# Side-chain changes in a nanobody modelled against 3-methyl-2-oxobutanoate hydroxymethyltransferase

Target, 3-methyl-2-oxobutanoate hydroxymethyltransferase from *Flavobacterium*: MKKLFFVFFLVTNVIRAQEIEPKNVIENFFNGFHKKDTLALRATTHKDIVMQSVAKTKEGNKVTTESFSNFLKSIKSLPENLVFEERILDYKVQSDGLLAHVWTPYEFYVNGNLSHKGTNSFTLVKEKEQWVIIHIIDTRMR

Starting nanobody, numbered sequentially along the chain: EVQLVESGGGLVQAGGSLRLSCVASGIYSNDSLMAWYRQPPGNERDWVATIAYMFSVEADSVKGRFTVSRDNAKNTLYLQMNSLEPEDTATYYCWDYFTGIWGQGTLVTVSS

The predicted pose of the binder on its target:
């Protein structure tokens, strides 16, 4: 009986809902990205999200802007056996309670092979008591 | 400048073959994730094939008929299309994940 009550108490503490902090929103974004789950991706983002990238090429840096809806369509169309992983090396978070920034150095893998690396810059705002991503820009370099 | 330029489209009889090319300026890596998409008239853009590193896969609707490949020495992505059917009629686009760039497309028309 004492052992049973002890186990039950620990399980109930683990199940308690977590507040959604800026870092957790980014983790949910990457989980959705890796699963190709467009509903999960959309749930982490502001309706007016801006998505950009900077690719370092031999001919100079290439900046692109992509609509988030086009990004989602592209992800949803990819085959199940194409496995990609954005491996996050660190999370650096700053926040004033209304605005947050998350800086994430990363490595990007495709089917277990390193494709490129870089850094993500996430800007989040608090809207209706929920942190949501409003701007993403990443660097891509080989 | 970094750009993608498709070519090789045109009019072909059903059962025929075409080879599409996508020349990638400023992209010089074997491990680039690149894809072919197509947009049939009046329809949404559909995925056709992906190549990444030593991996390639074609959509089920074209498997066995279409083959994606690339020649890294020429910075060129290919789509070999065999046994073409009228439903293959579309504008074909190549896409590069690393830069986020789409090509302007090449029209393929398959007549019965």
């Amino acid at each position: 009986m004492k052992k049973l009550f002890f186990v039950f108490f620990l399980v109930t503490n683990v199940i308690r809902a977590q507040e959604i902090e800026p870092k957790n929103v980014i983790e949910n974004f990457f989980n959705g990205f890796h699963k190709k789950d467009t509903l999960a991706l959309r749930a982490t983002t502001h309706k007016d999200i801006v998505m950009q990238s900077v690719a370092k090429t031999k001919e100079g840096n290439k900046v692109t802007t992509e609509s988030f809806s086009n990004f989602l369509k592209s992800i949803k169309s990819l085959p199940e056996n194409l496995v990609f992983e954005e491996r996050i090396l660190d999370y650096k978070v700053q926040s004033d309670g209304l605005l947050a920034h998350v800086w994430t150095p990363y490595e990007f893998y495709v089917n277990g092979n390193l494709s490129h690396k870089g850094t993500n810059s996430f800007t989040l705002v608090k809207e209706k008591e929920q942190w949501v991503i409003i701007h993403i820009i990443d660097t891509r370099m080989r | 400048e970094v750009q993608l330029v498709e070519s090789g489209g045109g009019l072909v009889q059903a059962g025929g073959s075409l080879r599409l090319s996508c020349v990638a300026s400023g992209i010089y890596s074997n491990d680039s994730l690149m894809a072919w998409y197509r947009q049939p008239p009046g329809n949404e853009r559909d995925w056709v094939a992906t190549i990444a590193y030593m991996f390639s896969v074609e959509a089920d609707s074209v498997k066995g008929r279409f083959t994606v490949s690339r020649d890294n020495a020429k910075n060129t992505l290919y789509l070999q299309m065999n046994s073409l059917e009228p439903e293959d009629t579309a504008t074909y686009y190549c896409w590069d994940y690393f830069t986020g760039i789409w090509g302007q497309g090449t029209l393929v028309t398959v007549s019965s």

All structures and outcomes described here were computed, and none was measured experimentally.

## S29G+F98V

The first candidate, S29G in CDR1 with F98V in CDR3, came out behind the starting design in the prediction. Neither had a reliable binding pose, so the result was uncertain and no contact could explain it. The starting design remained the parent.

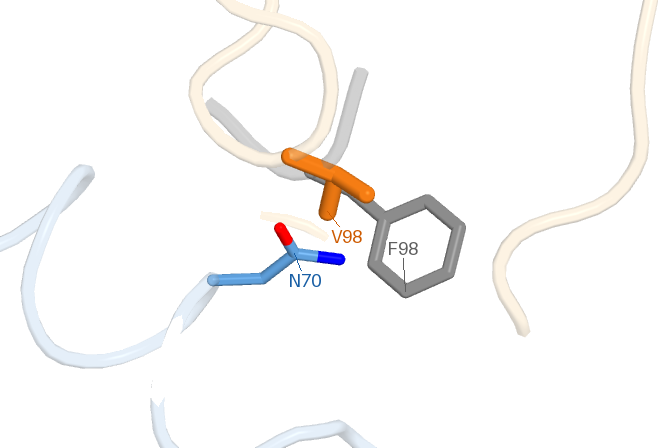
F98V near target Asn70, with the old binder laid onto the new pose, the old side chain gray, the new one orange and the target blue. In every panel, a dashed line is a polar contact in that particular model; the description keeps to bonds found in a majority of the models.

## T99Y

With T99Y in CDR3, predicted affinity increased. The parent had no dependable pose, whereas Tyr99 lay against target Ala55 and hydrogen-bonded through its backbone to target Thr64. The larger ring may have helped seat the loop on these strands. This candidate became the parent.

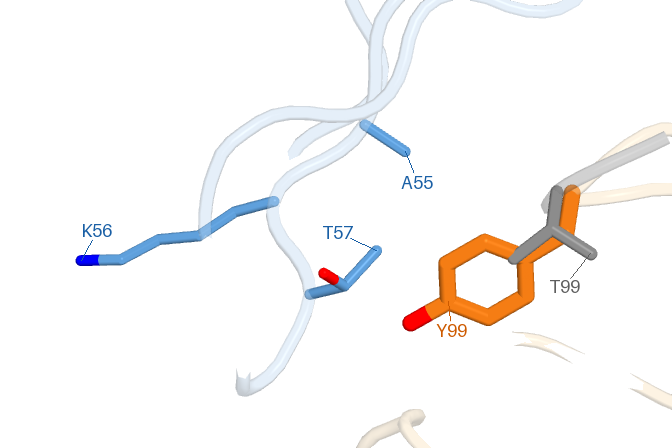
T99Y beside target Ala55, Lys56 and Thr57.

## Y53M+F98Y

Y53M+F98Y was predicted to be beneficial and was carried forward. In CDR2, Met53 rested on target Asn113 as the tyrosine had. In CDR3, Tyr98 retained contact with target His116, Arg140 and Arg142, lost Ala55, and added hydrogen bonds to the backbone of Arg140 and Met141. The new bonds offered one explanation, but the two changes were not separated here.

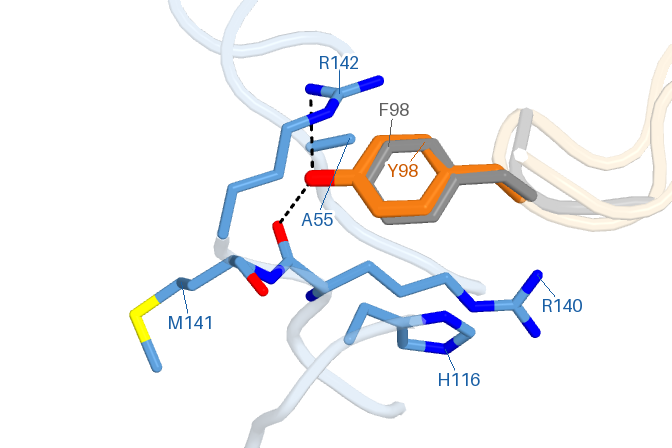
F98Y among target Ala55, His116, Arg140, Met141 and Arg142.

## A52F+V57E

The CDR2 pair A52F+V57E came out ahead in the prediction and became the parent. Ala52 had reached only target Val110, while Phe52 also covered Asn113 and Ser115. Glu57 lay against target Pro79, as valine had. Binder Leu33 and Trp95 gained contacts with target Phe84 and Leu78, respectively. Broader packing plausibly helped, although neither change was tested alone.

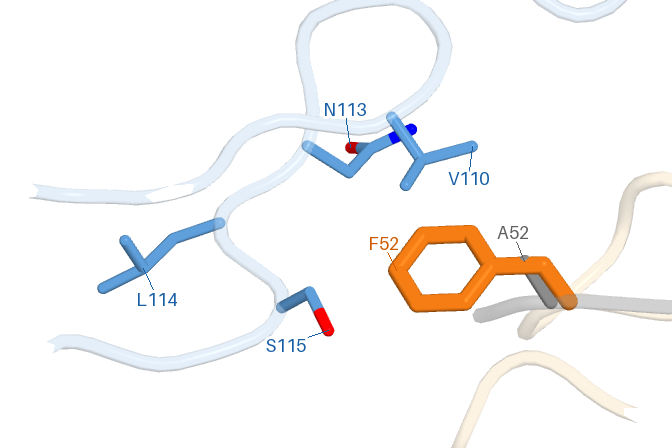
A52F with target Val110, Asn113, Leu114 and Ser115.

## G100T

G100T in CDR3 was predicted to be neutral, and the parent was kept. Glycine had only grazed the target, whereas threonine hydrogen-bonded to target Ser53 and Arg140 and packed against Thr64 and Glu66. Possibly offsetting this, binder Tyr37 lost its packing on target Ser74, and binder Tyr97 its packing on target Phe33.

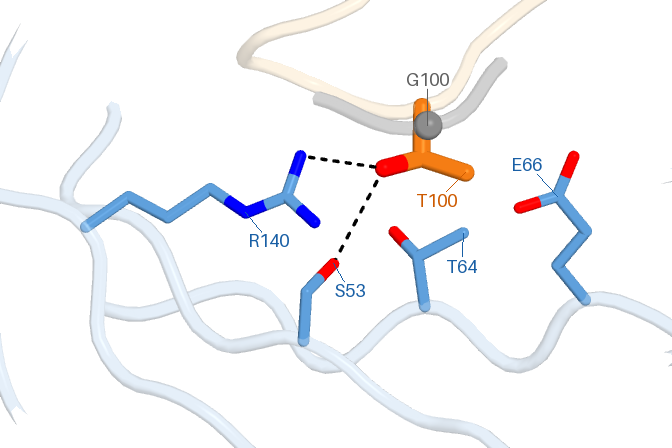
G100T with target Ser53, Thr64, Glu66 and Arg140.

## Y98V+Y99Q

Predicted affinity decreased sharply with Y98V+Y99Q, which was discarded. Val98 kept only target His116, and Gln99 scarcely reached target Ala55. The hydrogen bonds at both positions disappeared. In CDR1, Gly26 and Tyr28 lost contacts with target Lys58, and Asn30 its bond to target Arg142, although Ile27 now met Lys58. The two rings together may therefore have supported the neighbouring loop as well as their own.

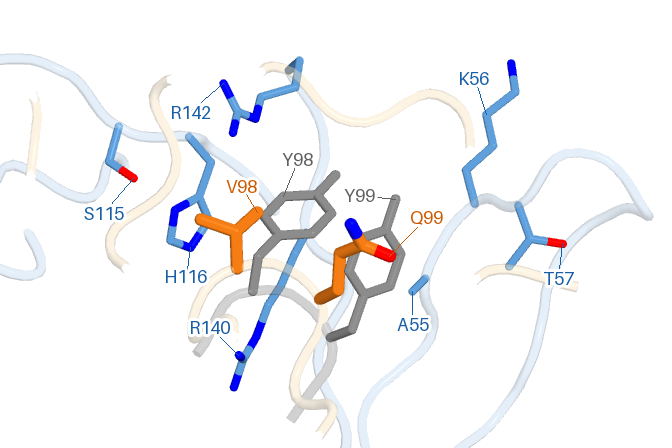
Y98V+Y99Q with target Ala55, Lys56, Thr57, His116, Arg140 and Arg142.

## G26S+G100S

G26S+G100S left predicted affinity essentially unchanged and was not adopted. Ser26 in CDR1 preserved the backbone bond to target Lys58 and added packing and a hydrogen bond with Glu59. Ser100 bonded to target Ser53 and Arg140, as threonine had. These additions brought no net gain, perhaps because polar groups must give up bonds to water to form new ones.

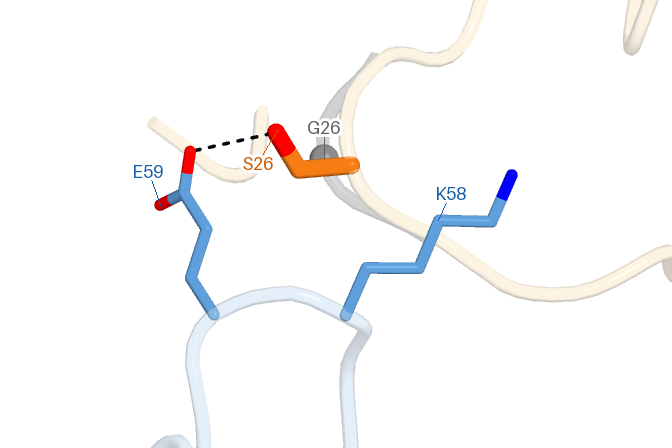
G26S beside target Lys58 and Glu59.

## N30T

The CDR1 change N30T came out level with the parent in the prediction and was not retained. Threonine both packed against and hydrogen-bonded to target Arg142, like asparagine, suggesting that either small polar residue served. Binder Trp95 lost contact with target Leu78 at no evident cost.

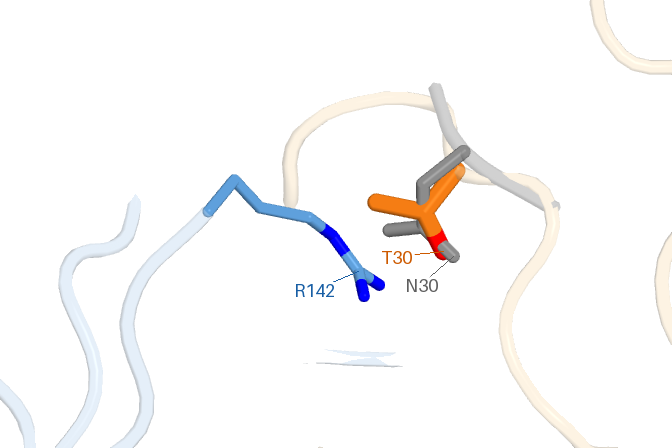
N30T beside target Arg142.

## Y28P+Y99F

Y28P+Y99F was predicted to be deleterious, so the parent stood. Tyr28 in CDR1 had lain along target Lys56, Thr57 and Lys58, but proline only brushed the last two. Phe99 preserved the ring's packing but lacked the hydroxyl with which the parent's Tyr99 bonded to the target's Lys56 backbone. Binder Gly26 also lost its bond to target Lys58, while binder Glu57 gained one to target Asn81. Either change could have loosened the hold on the Lys56–Lys58 segment.

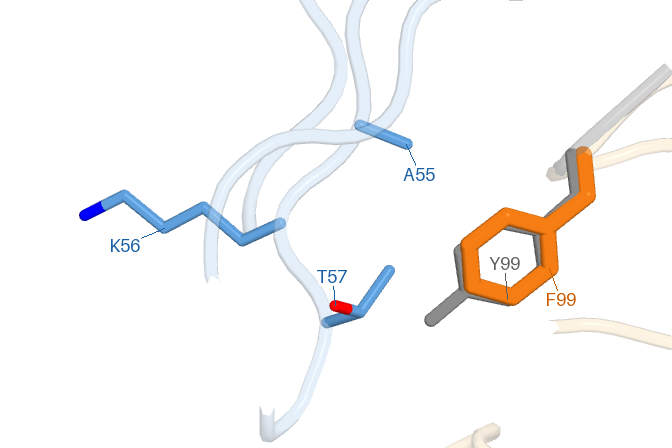
Y99F with target Ala55, Lys56 and Thr57.

## F55I+I101R

F55I+I101R came out far behind in the prediction and was dropped. Phe55 in CDR2 had covered target Asn81 and Leu82, whereas isoleucine made only a glancing contact with Asn113. Arg101 in CDR3 sat more fully against target Thr64 than isoleucine had. Binder Asn30 lost target Arg142, and binder Leu33 lost target Phe84. Removal of the ring was a plausible cause, but a penalty from the new charge could not be excluded.

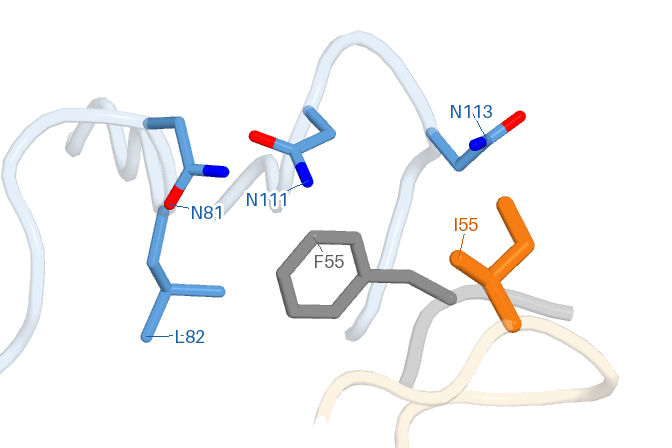
F55I with target Asn81, Leu82, Asn111 and Asn113.

## F52Y

With F52Y, predicted affinity decreased, and Phe52 was kept. Tyrosine still lay on target Val110 and Ser115 and gained a hydrogen bond to the Leu114 backbone, but it left Asn113. Accommodating the hydroxyl may have shifted the ring, at a cost that the bond did not repay.

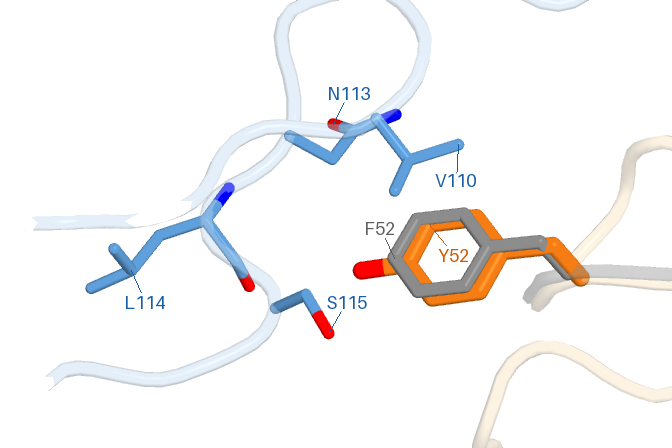
F52Y with target Val110, Asn113, Leu114 and Ser115.

## L33F+Y98E

L33F+Y98E was predicted to be strongly deleterious and was set aside. In CDR1, Phe33 kept target Leu82 but lost the Phe84 contact that leucine had made. Glu98 still touched target His116 and formed a salt bridge with Arg142, yet gave up Ala55 and every interaction with Arg140. Binder Asn30 and Trp95 also lost target Arg142 and Ser74, respectively. Charge pairing apparently could not offset these losses, though each change's share was unresolved.

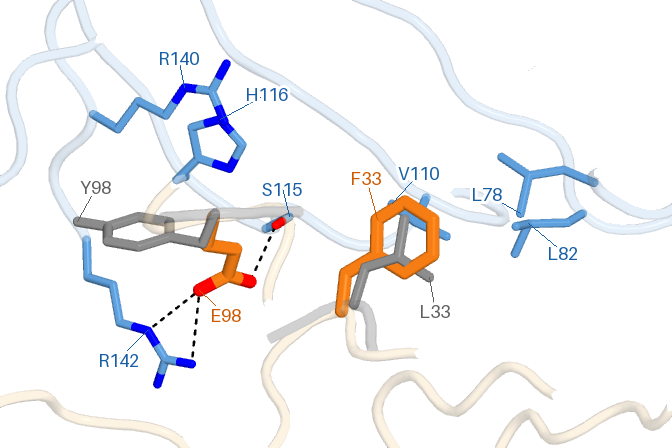
L33F+Y98E with target Leu78, Leu82, His116, Arg140 and Arg142.

## Y97K

The CDR3 change Y97K came out behind in the prediction and was not kept. Tyr97 had packed among target Phe33, Phe71, Phe108 and His116. Lysine retained Phe33, Phe108 and the backbone bond to Arg140, but placed its positive charge near that arginine. Binder Trp95 and Tyr99 each lost a contact, while Trp47 gained a backbone bond to target Ser77. Poorer filling of the aromatic pocket and charge repulsion probably both contributed.

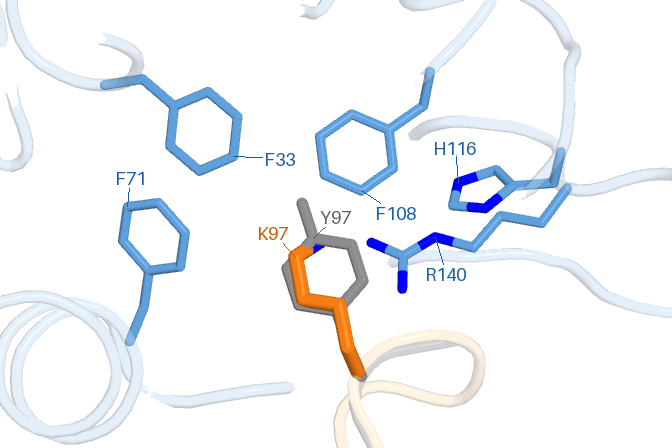
Y97K among target Phe33, Phe71, Phe108, His116 and Arg140.

## Y98F

The reversion Y98F was predicted to be neutral, and Tyr98 stayed. Phenylalanine lost the hydroxyl's bond to the target's Arg140 backbone, but preserved the ring's packing and added Met141. Binder Trp95 and Tyr97 lost target Ser74 and Phe33, respectively. The ring thus seemed to matter more than its hydroxyl, which cautioned against crediting the earlier Y53M+F98Y gain to new hydrogen bonds.

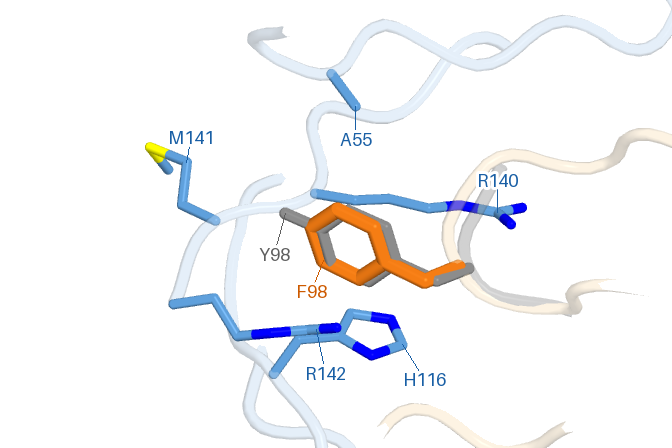
Y98F with target Ala55, His116, Arg140, Met141 and Arg142.

## G26E

Predicted affinity decreased with G26E, and the parent was retained. Glutamate packed on target Lys58 and bonded to its backbone, replacing glycine's backbone-to-backbone bond, but lay close to target Glu59. Binder Tyr28, Trp95 and Tyr97 lost some packing, while Asp31 and Tyr98 gained contacts. Since serine had been tolerated here alongside G100S, charge repulsion or greater bulk seemed likelier causes than the loss of glycine itself.

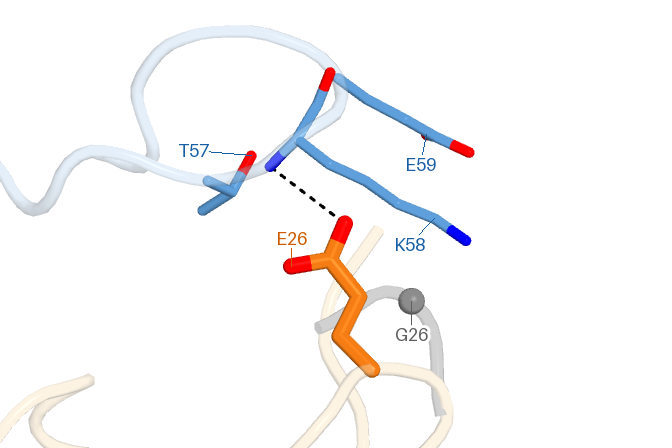
G26E with target Thr57, Lys58 and Glu59, the old binder laid onto the new pose.

## What the predictions favored

The best design carried A52F+Y53M+V57E+F98Y+T99Y. It had a confidently modelled interface and came out far ahead of the starting design in the prediction.

Final nanobody: EVQLVESGGGLVQAGGSLRLSCVASGIYSNDSLMAWYRQPPGNERDWVATIFMMFSEEADSVKGRFTVSRDNAKNTLYLQMNSLEPEDTATYYCWDYYYGIWGQGTLVTVSS

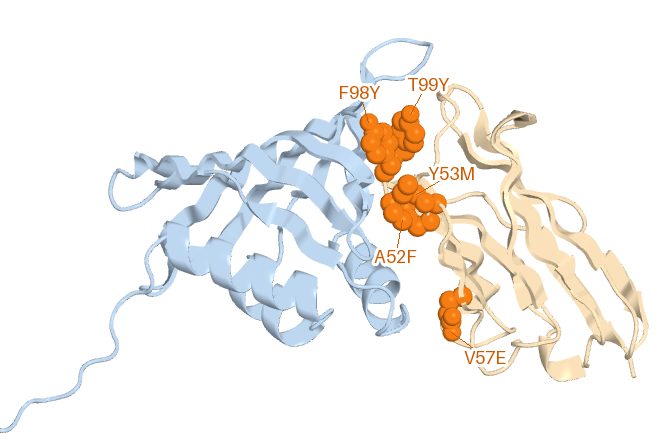
The final complex, with the target pale blue, the binder pale orange and side chains differing from the start as orange spheres.

The predictions favored an interface carried by aromatic residues in CDR3. Tyr97 suited the target's phenylalanine-rich pocket, either tyrosine or phenylalanine at 98 lay against target His116, Arg140 and Arg142, and Tyr99 covered target Ala55 and Thr57. In CDR2, phenylalanine was preferred to tyrosine at 52, over target Val110. Binder Phe55 and Leu33 near target Leu82, and Tyr28 along target Lys56–Lys58, also appeared worth keeping, although each was replaced only as part of a pair.

Small polar residues were tolerated at binder positions 26, 30 and 100, but their hydrogen bonds brought no predicted gain. The predictions argued against exchanging the interface rings for smaller or charged side chains, even where a salt bridge formed, and against placing like charges beside target Arg140 or Glu59.